# Side-chain substitutions in a minibinder against SecB

The target is the protein-export chaperone SecB from Gammaproteobacteria.

Target sequence: MKLKLKSTIARKLVLIPSNEVADFENKEDFGFGFSPAFPESESNTFMVIFEAKIKVENTHLLEITYDALFETDEDVNDKFKESCFPEVNAPAIAFPYMRAFISTFLLNAGYEPIMLPSINFSALYNDR

Starting binder sequence: DEEYERMLAEADAVIKEFLDAVARFKKSDDKDGSELYEEIMALFKKILDRFAKLYALFMEKGDVLIKLQDEADAAMVEALRAVRRR

All structures and binding outcomes described here are computational predictions rather than measurements.

## 1. V77M/R84I

V77M/R84I, in binder helix 3, is computed to be strongly unfavorable relative to the starting design, which remains the incumbent. Binder Arg84 forms salt bridges with target Glu57 and Glu112, hydrogen-bonds to the backbone of Gly110 and Tyr111, and rests against Leu107, Tyr111 and Glu112. Isoleucine keeps only Leu107. Binder Met77 retains valine's contacts with target Pro113 and Met115 and adds Ser103. The lost polar network is a plausible cause, although the two substitutions are not separated.

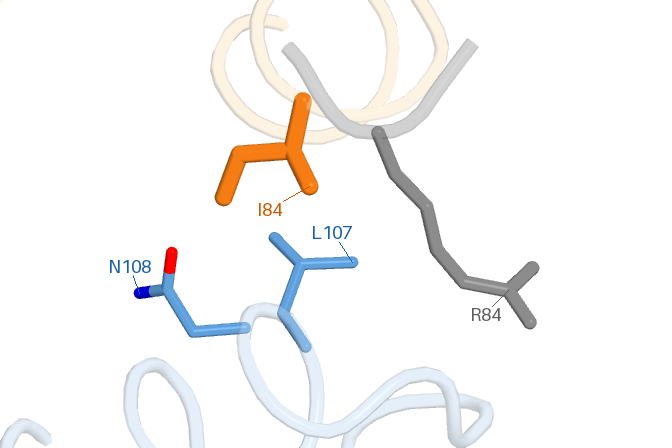
R84I near target Leu107 and Asn108, with the old binder superposed on the new pose, the old side chain gray, the new one orange and target residues blue. In every panel, a dashed line is a polar contact in that particular model; some don't hold up in repeat predictions, and the text doesn't count them.

## 2. L48E

Predicted affinity is much lower with L48E. In helix 2 of the incumbent, Leu48 lies against target Pro96 and Tyr97 and makes a backbone hydrogen bond to the latter. The glutamate variant cannot be placed reliably, probably because burying a carboxylate against these rings is costly.

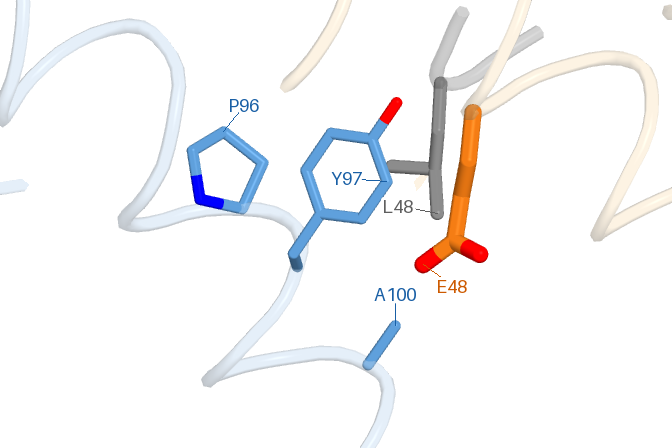
L48E with target Pro96, Tyr97 and Ala100.

## 3. L48F/D73G

The L48F/D73G variant underperforms in silico by a wide margin. Its binding mode is uncertain, so only the former contacts offer guidance. Phenylalanine may crowd target Pro96 and Tyr97. Glycine removes binder Asp73's salt bridge to target Arg99 and its contact with Met115, and may also loosen helix 3. Either change could be responsible.

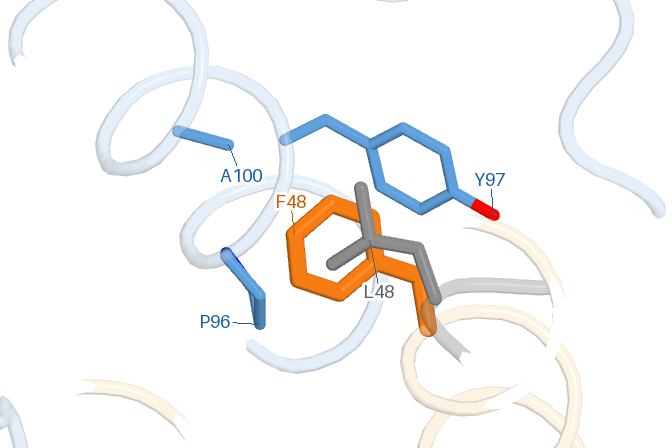
L48F beside target Pro96, Tyr97 and Ala100.

## 4. D49F/Q69W

D49F/Q69W is predicted to be highly deleterious. Binder Asp49, in helix 2, hydrogen-bonds to target Tyr97, whereas phenylalanine cannot form that side-chain bond and only grazes the ring. In helix 3, binder Trp69 meets target Pro96 just as glutamine does. The pair thus sacrifices a polar interaction without gaining a new partner, which may explain the decline.

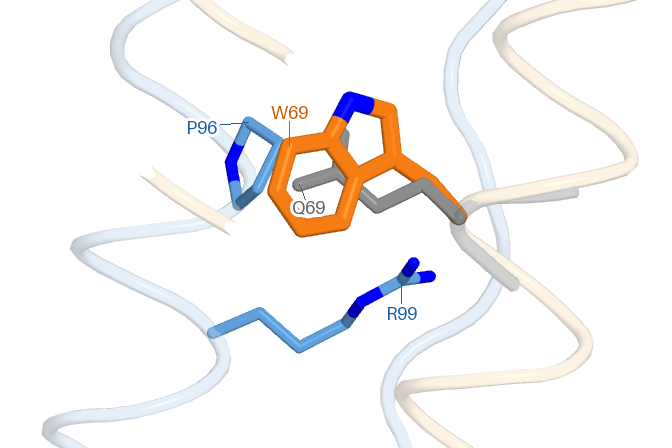
Q69W with target Pro96 and Arg99.

## 5. F44Y/L48W

Combining F44Y with L48W is predicted to be very harmful. Binder Phe44 and Leu48, one helical turn apart, normally cover target Ala100, Pro96 and Tyr97. No dependable arrangement emerges for the variant. An added hydroxyl and a much larger ring could each disturb this close nonpolar fit.

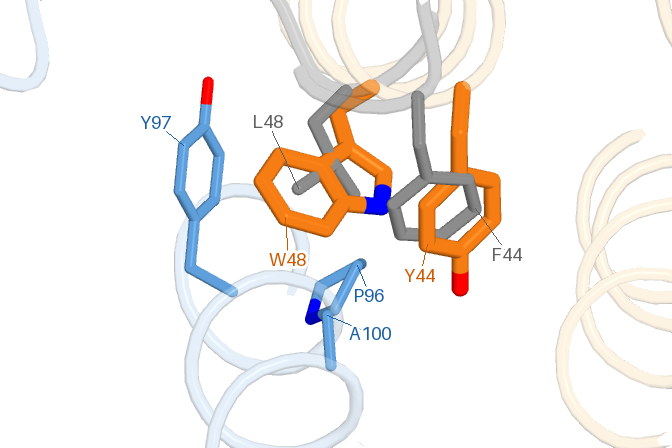
L48W and F44Y near target Pro96, Tyr97 and Ala100.

## 6. Y55M

Y55M outperforms the starting design in silico and becomes the incumbent. Binder Tyr55, in helix 2, contacts target Ile93, while methionine reaches both Ile93 and Ala92. A flexible, unbranched side chain appears to follow this small hydrophobic patch better than a rigid ring.

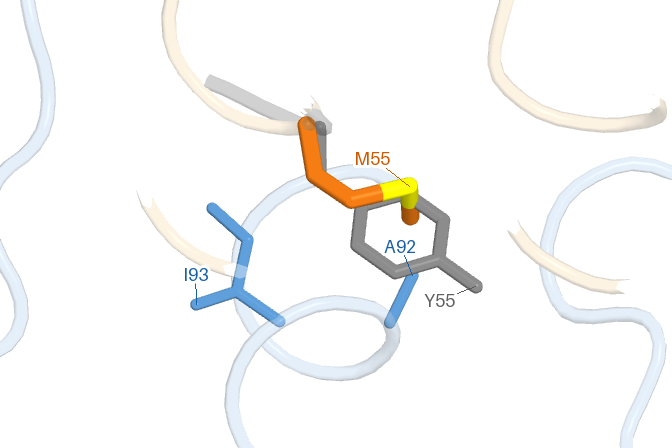
Y55M with target Ala92 and Ile93.

## 7. R84P

With R84P, predicted affinity is lower than that of the Y55M incumbent. Proline makes no persistent target contact, forfeiting arginine's salt bridges, hydrogen bonds and packing. Binder Val77 also loses target Pro113 and Ile114, although binder Met76 gains Ala100. These shifts suggest that proline, which lacks a backbone NH, disturbs how helix 3 sits.

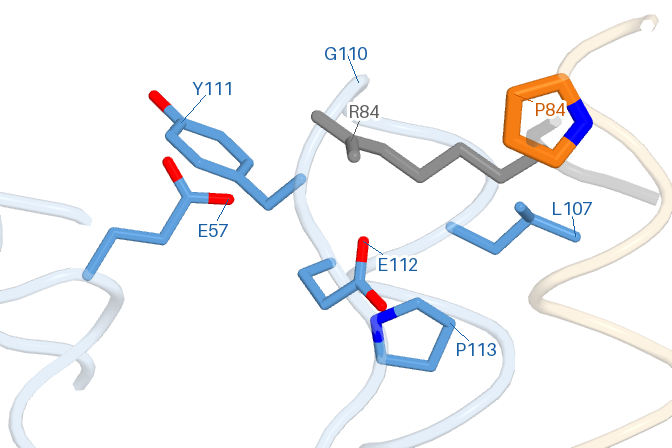
R84P near target Glu57, Leu107 and Gly110 to Pro113.

## 8. L48A

Truncation by L48A is computed to be strongly unfavorable. Alanine still touches target Tyr97, but the Pro96 contact and the backbone hydrogen bond disappear. Since alanine is uncharged and suits a helix, the likely problem is too little nonpolar volume to fill the site.

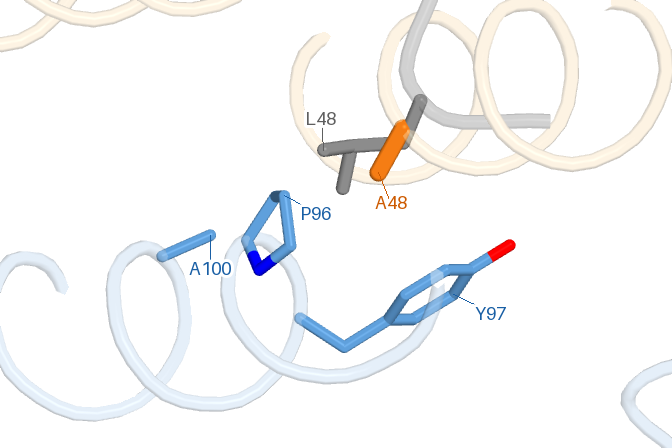
L48A with target Pro96, Tyr97 and Ala100.

## 9. R81D/R84Q

R81D/R84Q falls far short of the incumbent in silico. Binder Arg81, like Arg84, forms a salt bridge with target Glu112; it also lies against Pro113 and hydrogen-bonds to its backbone. The variant has no trustworthy pose. Removing both positive charges while introducing a negative one plausibly makes this acidic loop repel the binder.

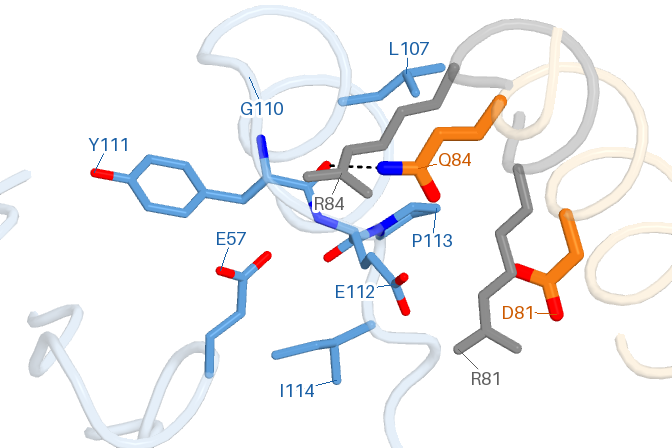
R84Q and R81D near target Glu57, Leu107 and Gly110 to Ile114.

## 10. L80R

L80R is predicted to be severely deleterious. From helix 3, binder Leu80 nestles between target Leu107, Ser103 and Pro113. The arginine variant is not docked with any certainty, presumably because a long, charged side chain fits poorly in this largely nonpolar niche.

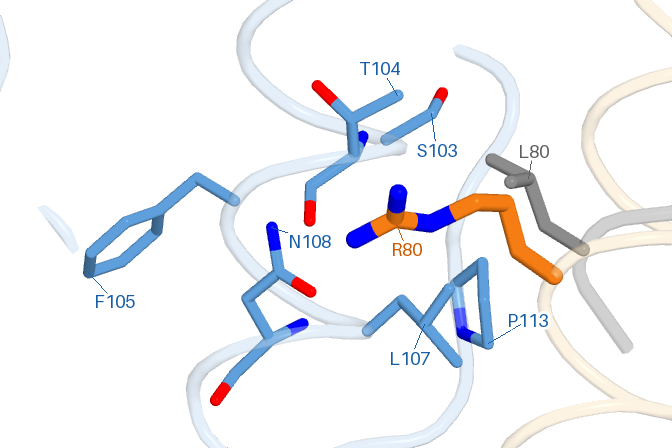
L80R, superposed on the earlier design's pose, with target Ser103, Thr104, Leu107 and Pro113.

## 11. L80F/R84N

Predicted affinity is far lower for L80F/R84N. Binder Phe80 keeps only target Leu107, and the short binder Asn84 merely brushes Leu107 and Tyr111 to Pro113, without arginine's polar bonds. Binder Val77 and Val83 lose target Ile114 and Leu107, respectively. A new hydrogen bond from binder Tyr37 to target Asn108 evidently does not compensate for a less well seated helix 3.

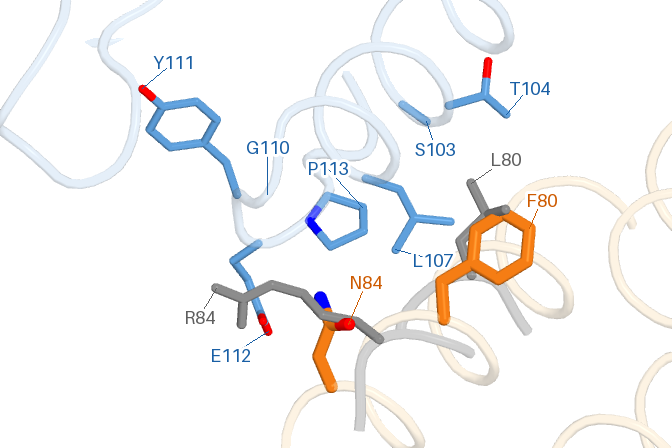
R84N and L80F with target Ser103, Leu107 and Gly110 to Pro113.

## 12. R84H

R84H is predicted to be neutral, and the incumbent is retained. Histidine loses the salt bridges and backbone hydrogen bonds but lies against target Tyr111, Glu112 and Pro113. Arginine's polar network is therefore dispensable in the model, perhaps because a ring covering the same loop can stand in for it.

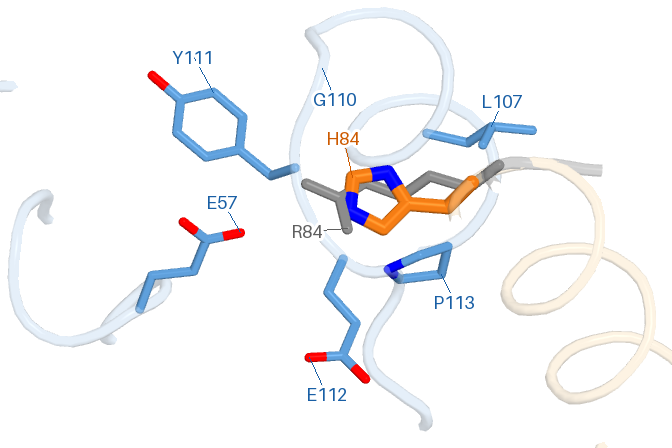
R84H near target Glu57, Leu107 and Gly110 to Pro113.

## 13. A52L/R81Y

The A52L/R81Y pair is computed to be highly unfavorable. Binder Ala52, in helix 2, sits against target Tyr97, where leucine may lack room. Tyrosine cannot reproduce binder Arg81's salt bridge to target Glu112. The modelled complex is too uncertain to distinguish these explanations.

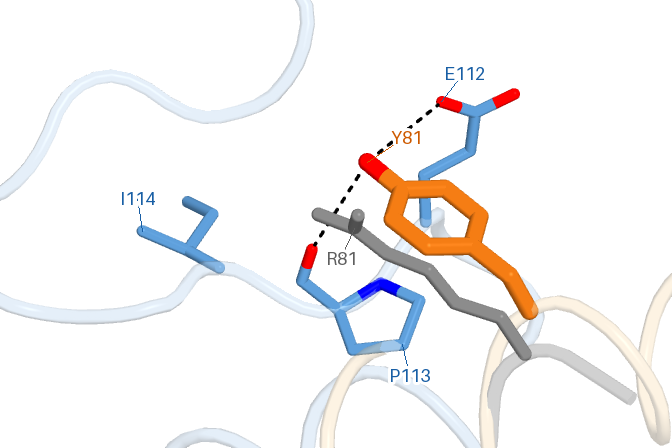
R81Y with target Glu112, Pro113 and Ile114.

## 14. A74S

A74S is predicted to be harmless but no improvement, so it is not adopted. In helix 3 of the incumbent, Ala74 only skims target Met115, and serine does the same, consistent with a peripheral position.

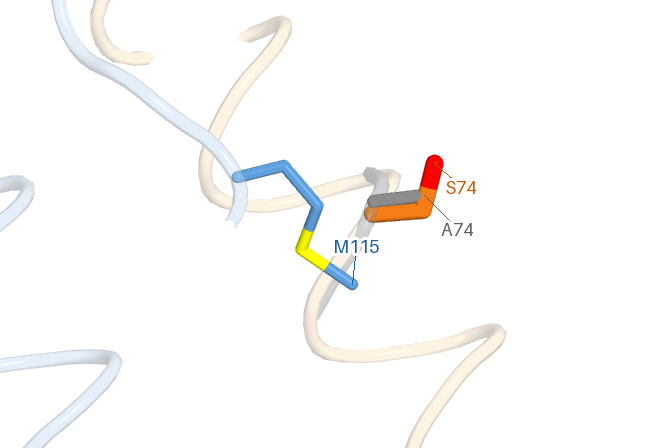
A74S beside target Met115.

## 15. A74K

A74K leaves predicted affinity essentially unchanged and is also set aside. Lysine makes fuller contact with target Met115, presumably through its aliphatic stem, but this brings no evident benefit. The position seems to tolerate both length and charge.

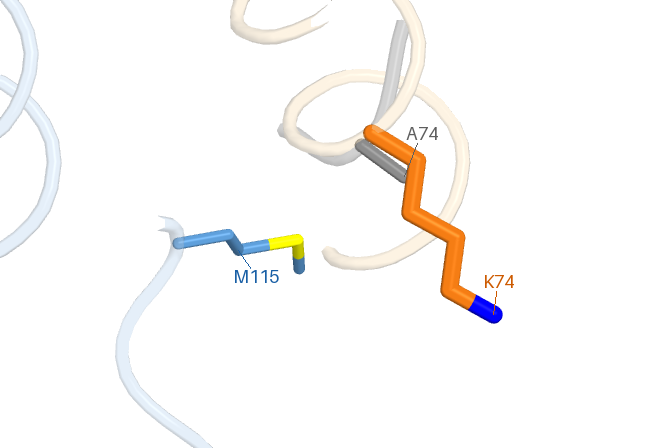
A74K beside target Met115.

## 16. M41L

In silico, M41L performs about as well as the incumbent, which is kept. Binder Met41, in helix 2, reaches target Thr104, whereas the shorter leucine has no consistent partner on the target. That contact apparently contributes little.

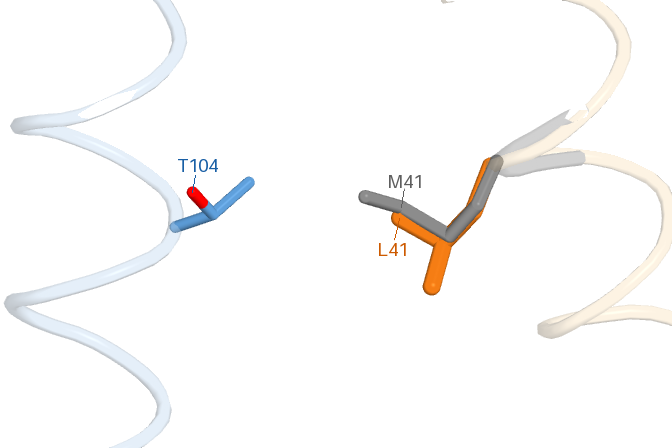
M41L near target Thr104.

## 17. M55F

M55F is predicted to be harmful. Phenylalanine makes only glancing contact with target Ala92 and Ile93, both of which methionine engages. Because tyrosine also underperforms methionine here, the aromatic shape is a likelier drawback than tyrosine's hydroxyl.

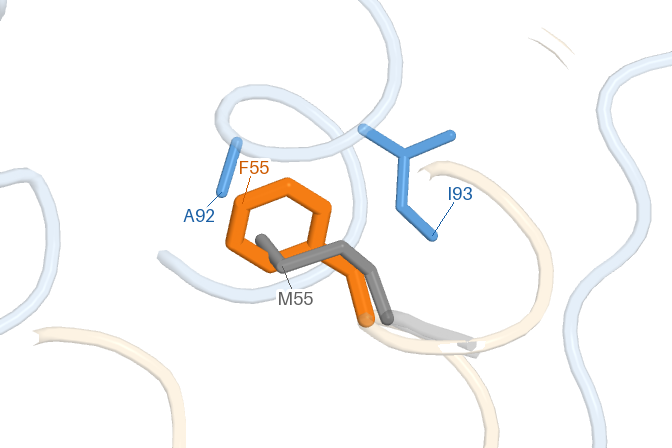
M55F with target Ala92 and Ile93.

## 18. R84Q

On its own, R84Q is computed to be unfavorable, though less so than R81D/R84Q. Glutamine keeps target Leu107 and a hydrogen bond to the Tyr111 backbone, but loses the salt bridges and the packing against Tyr111 and Glu112. Histidine preserves that packing, which may explain why it is tolerated and glutamine is not.

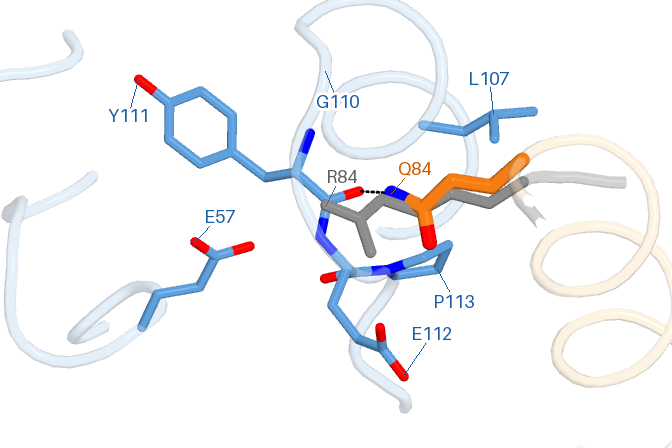
R84Q near target Glu57, Leu107 and Gly110 to Pro113.

## 19. A56G/V83E

A56G/V83E is predicted to be beneficial and replaces the incumbent. Binder Ala56, late in helix 2, has only marginal contact with target Leu3 and Ile93, while glycine forms a backbone-to-backbone hydrogen bond with Leu3. Binder Leu57 and Met59 gain target Lys2 and Met1, respectively. In helix 3, binder Glu83 retains valine's contact with target Leu107. Removing the methyl group may let the target's N-terminus approach more closely, but neither substitution is tested alone.

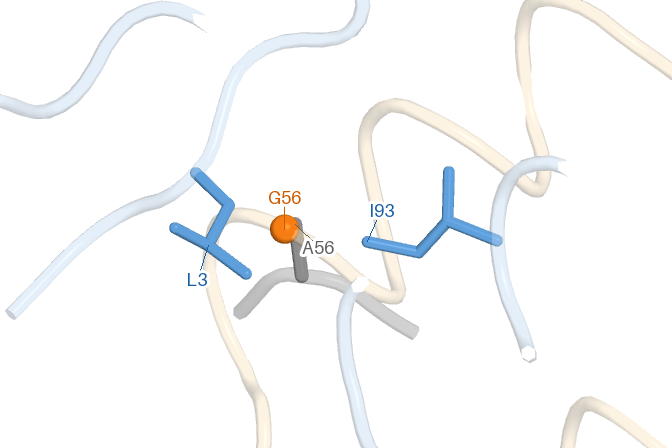
A56G with target Leu3 and Ile93.

## The best design and what SecB favors

The best design carries Y55M, A56G and V83E. It has a confidently modelled interface and far outperforms the starting design in silico.

Final binder sequence: DEEYERMLAEADAVIKEFLDAVARFKKSDDKDGSELYEEIMALFKKILDRFAKLMGLFMEKGDVLIKLQDEADAAMVEALRAERRR

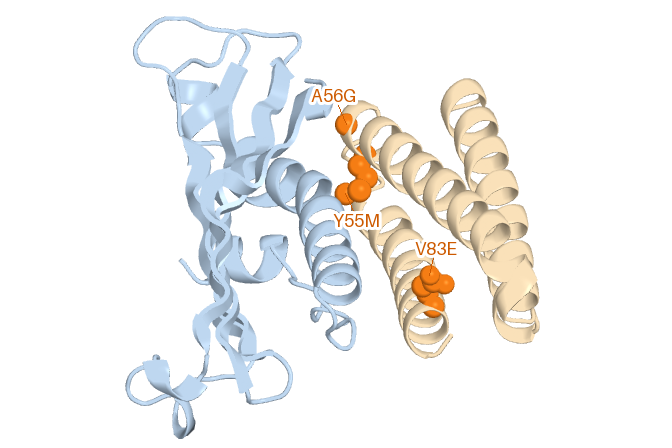
The final complex, with the target pale blue, the binder pale orange and side chains that differ from the start as orange spheres.

The predictions favor medium-sized aliphatic side chains at the center of the interface: binder Leu48 against target Pro96 and Tyr97, and binder Leu80 among target Ser103, Leu107 and Pro113. Charge at either position is strongly disfavored, as is truncation at 48. Aromatic replacements also fare badly, although only paired variants test them. Over target Ala92 and Ile93, binder position 55 prefers methionine to tyrosine or phenylalanine.

At the target loop around Glu112, the predictions favor arginine or histidine at binder position 84 over glutamine or proline. Binder Arg81 and Arg85 also form salt bridges with this glutamate, so an acidic residue at 81 is best avoided. Binder Asp70 and Asp73 pair with target Arg99, binder Asp49 and Ala52 meet target Tyr97, and binder Phe44 covers target Ala100. Keeping these is prudent, though their individual contributions are unresolved.

Binder Gly56 and Glu83 are favored as a pair, with the glycine bonded to the backbone of target Leu3. Binder positions 41 and 74 accept the substitutions tried, with no predicted gain in affinity.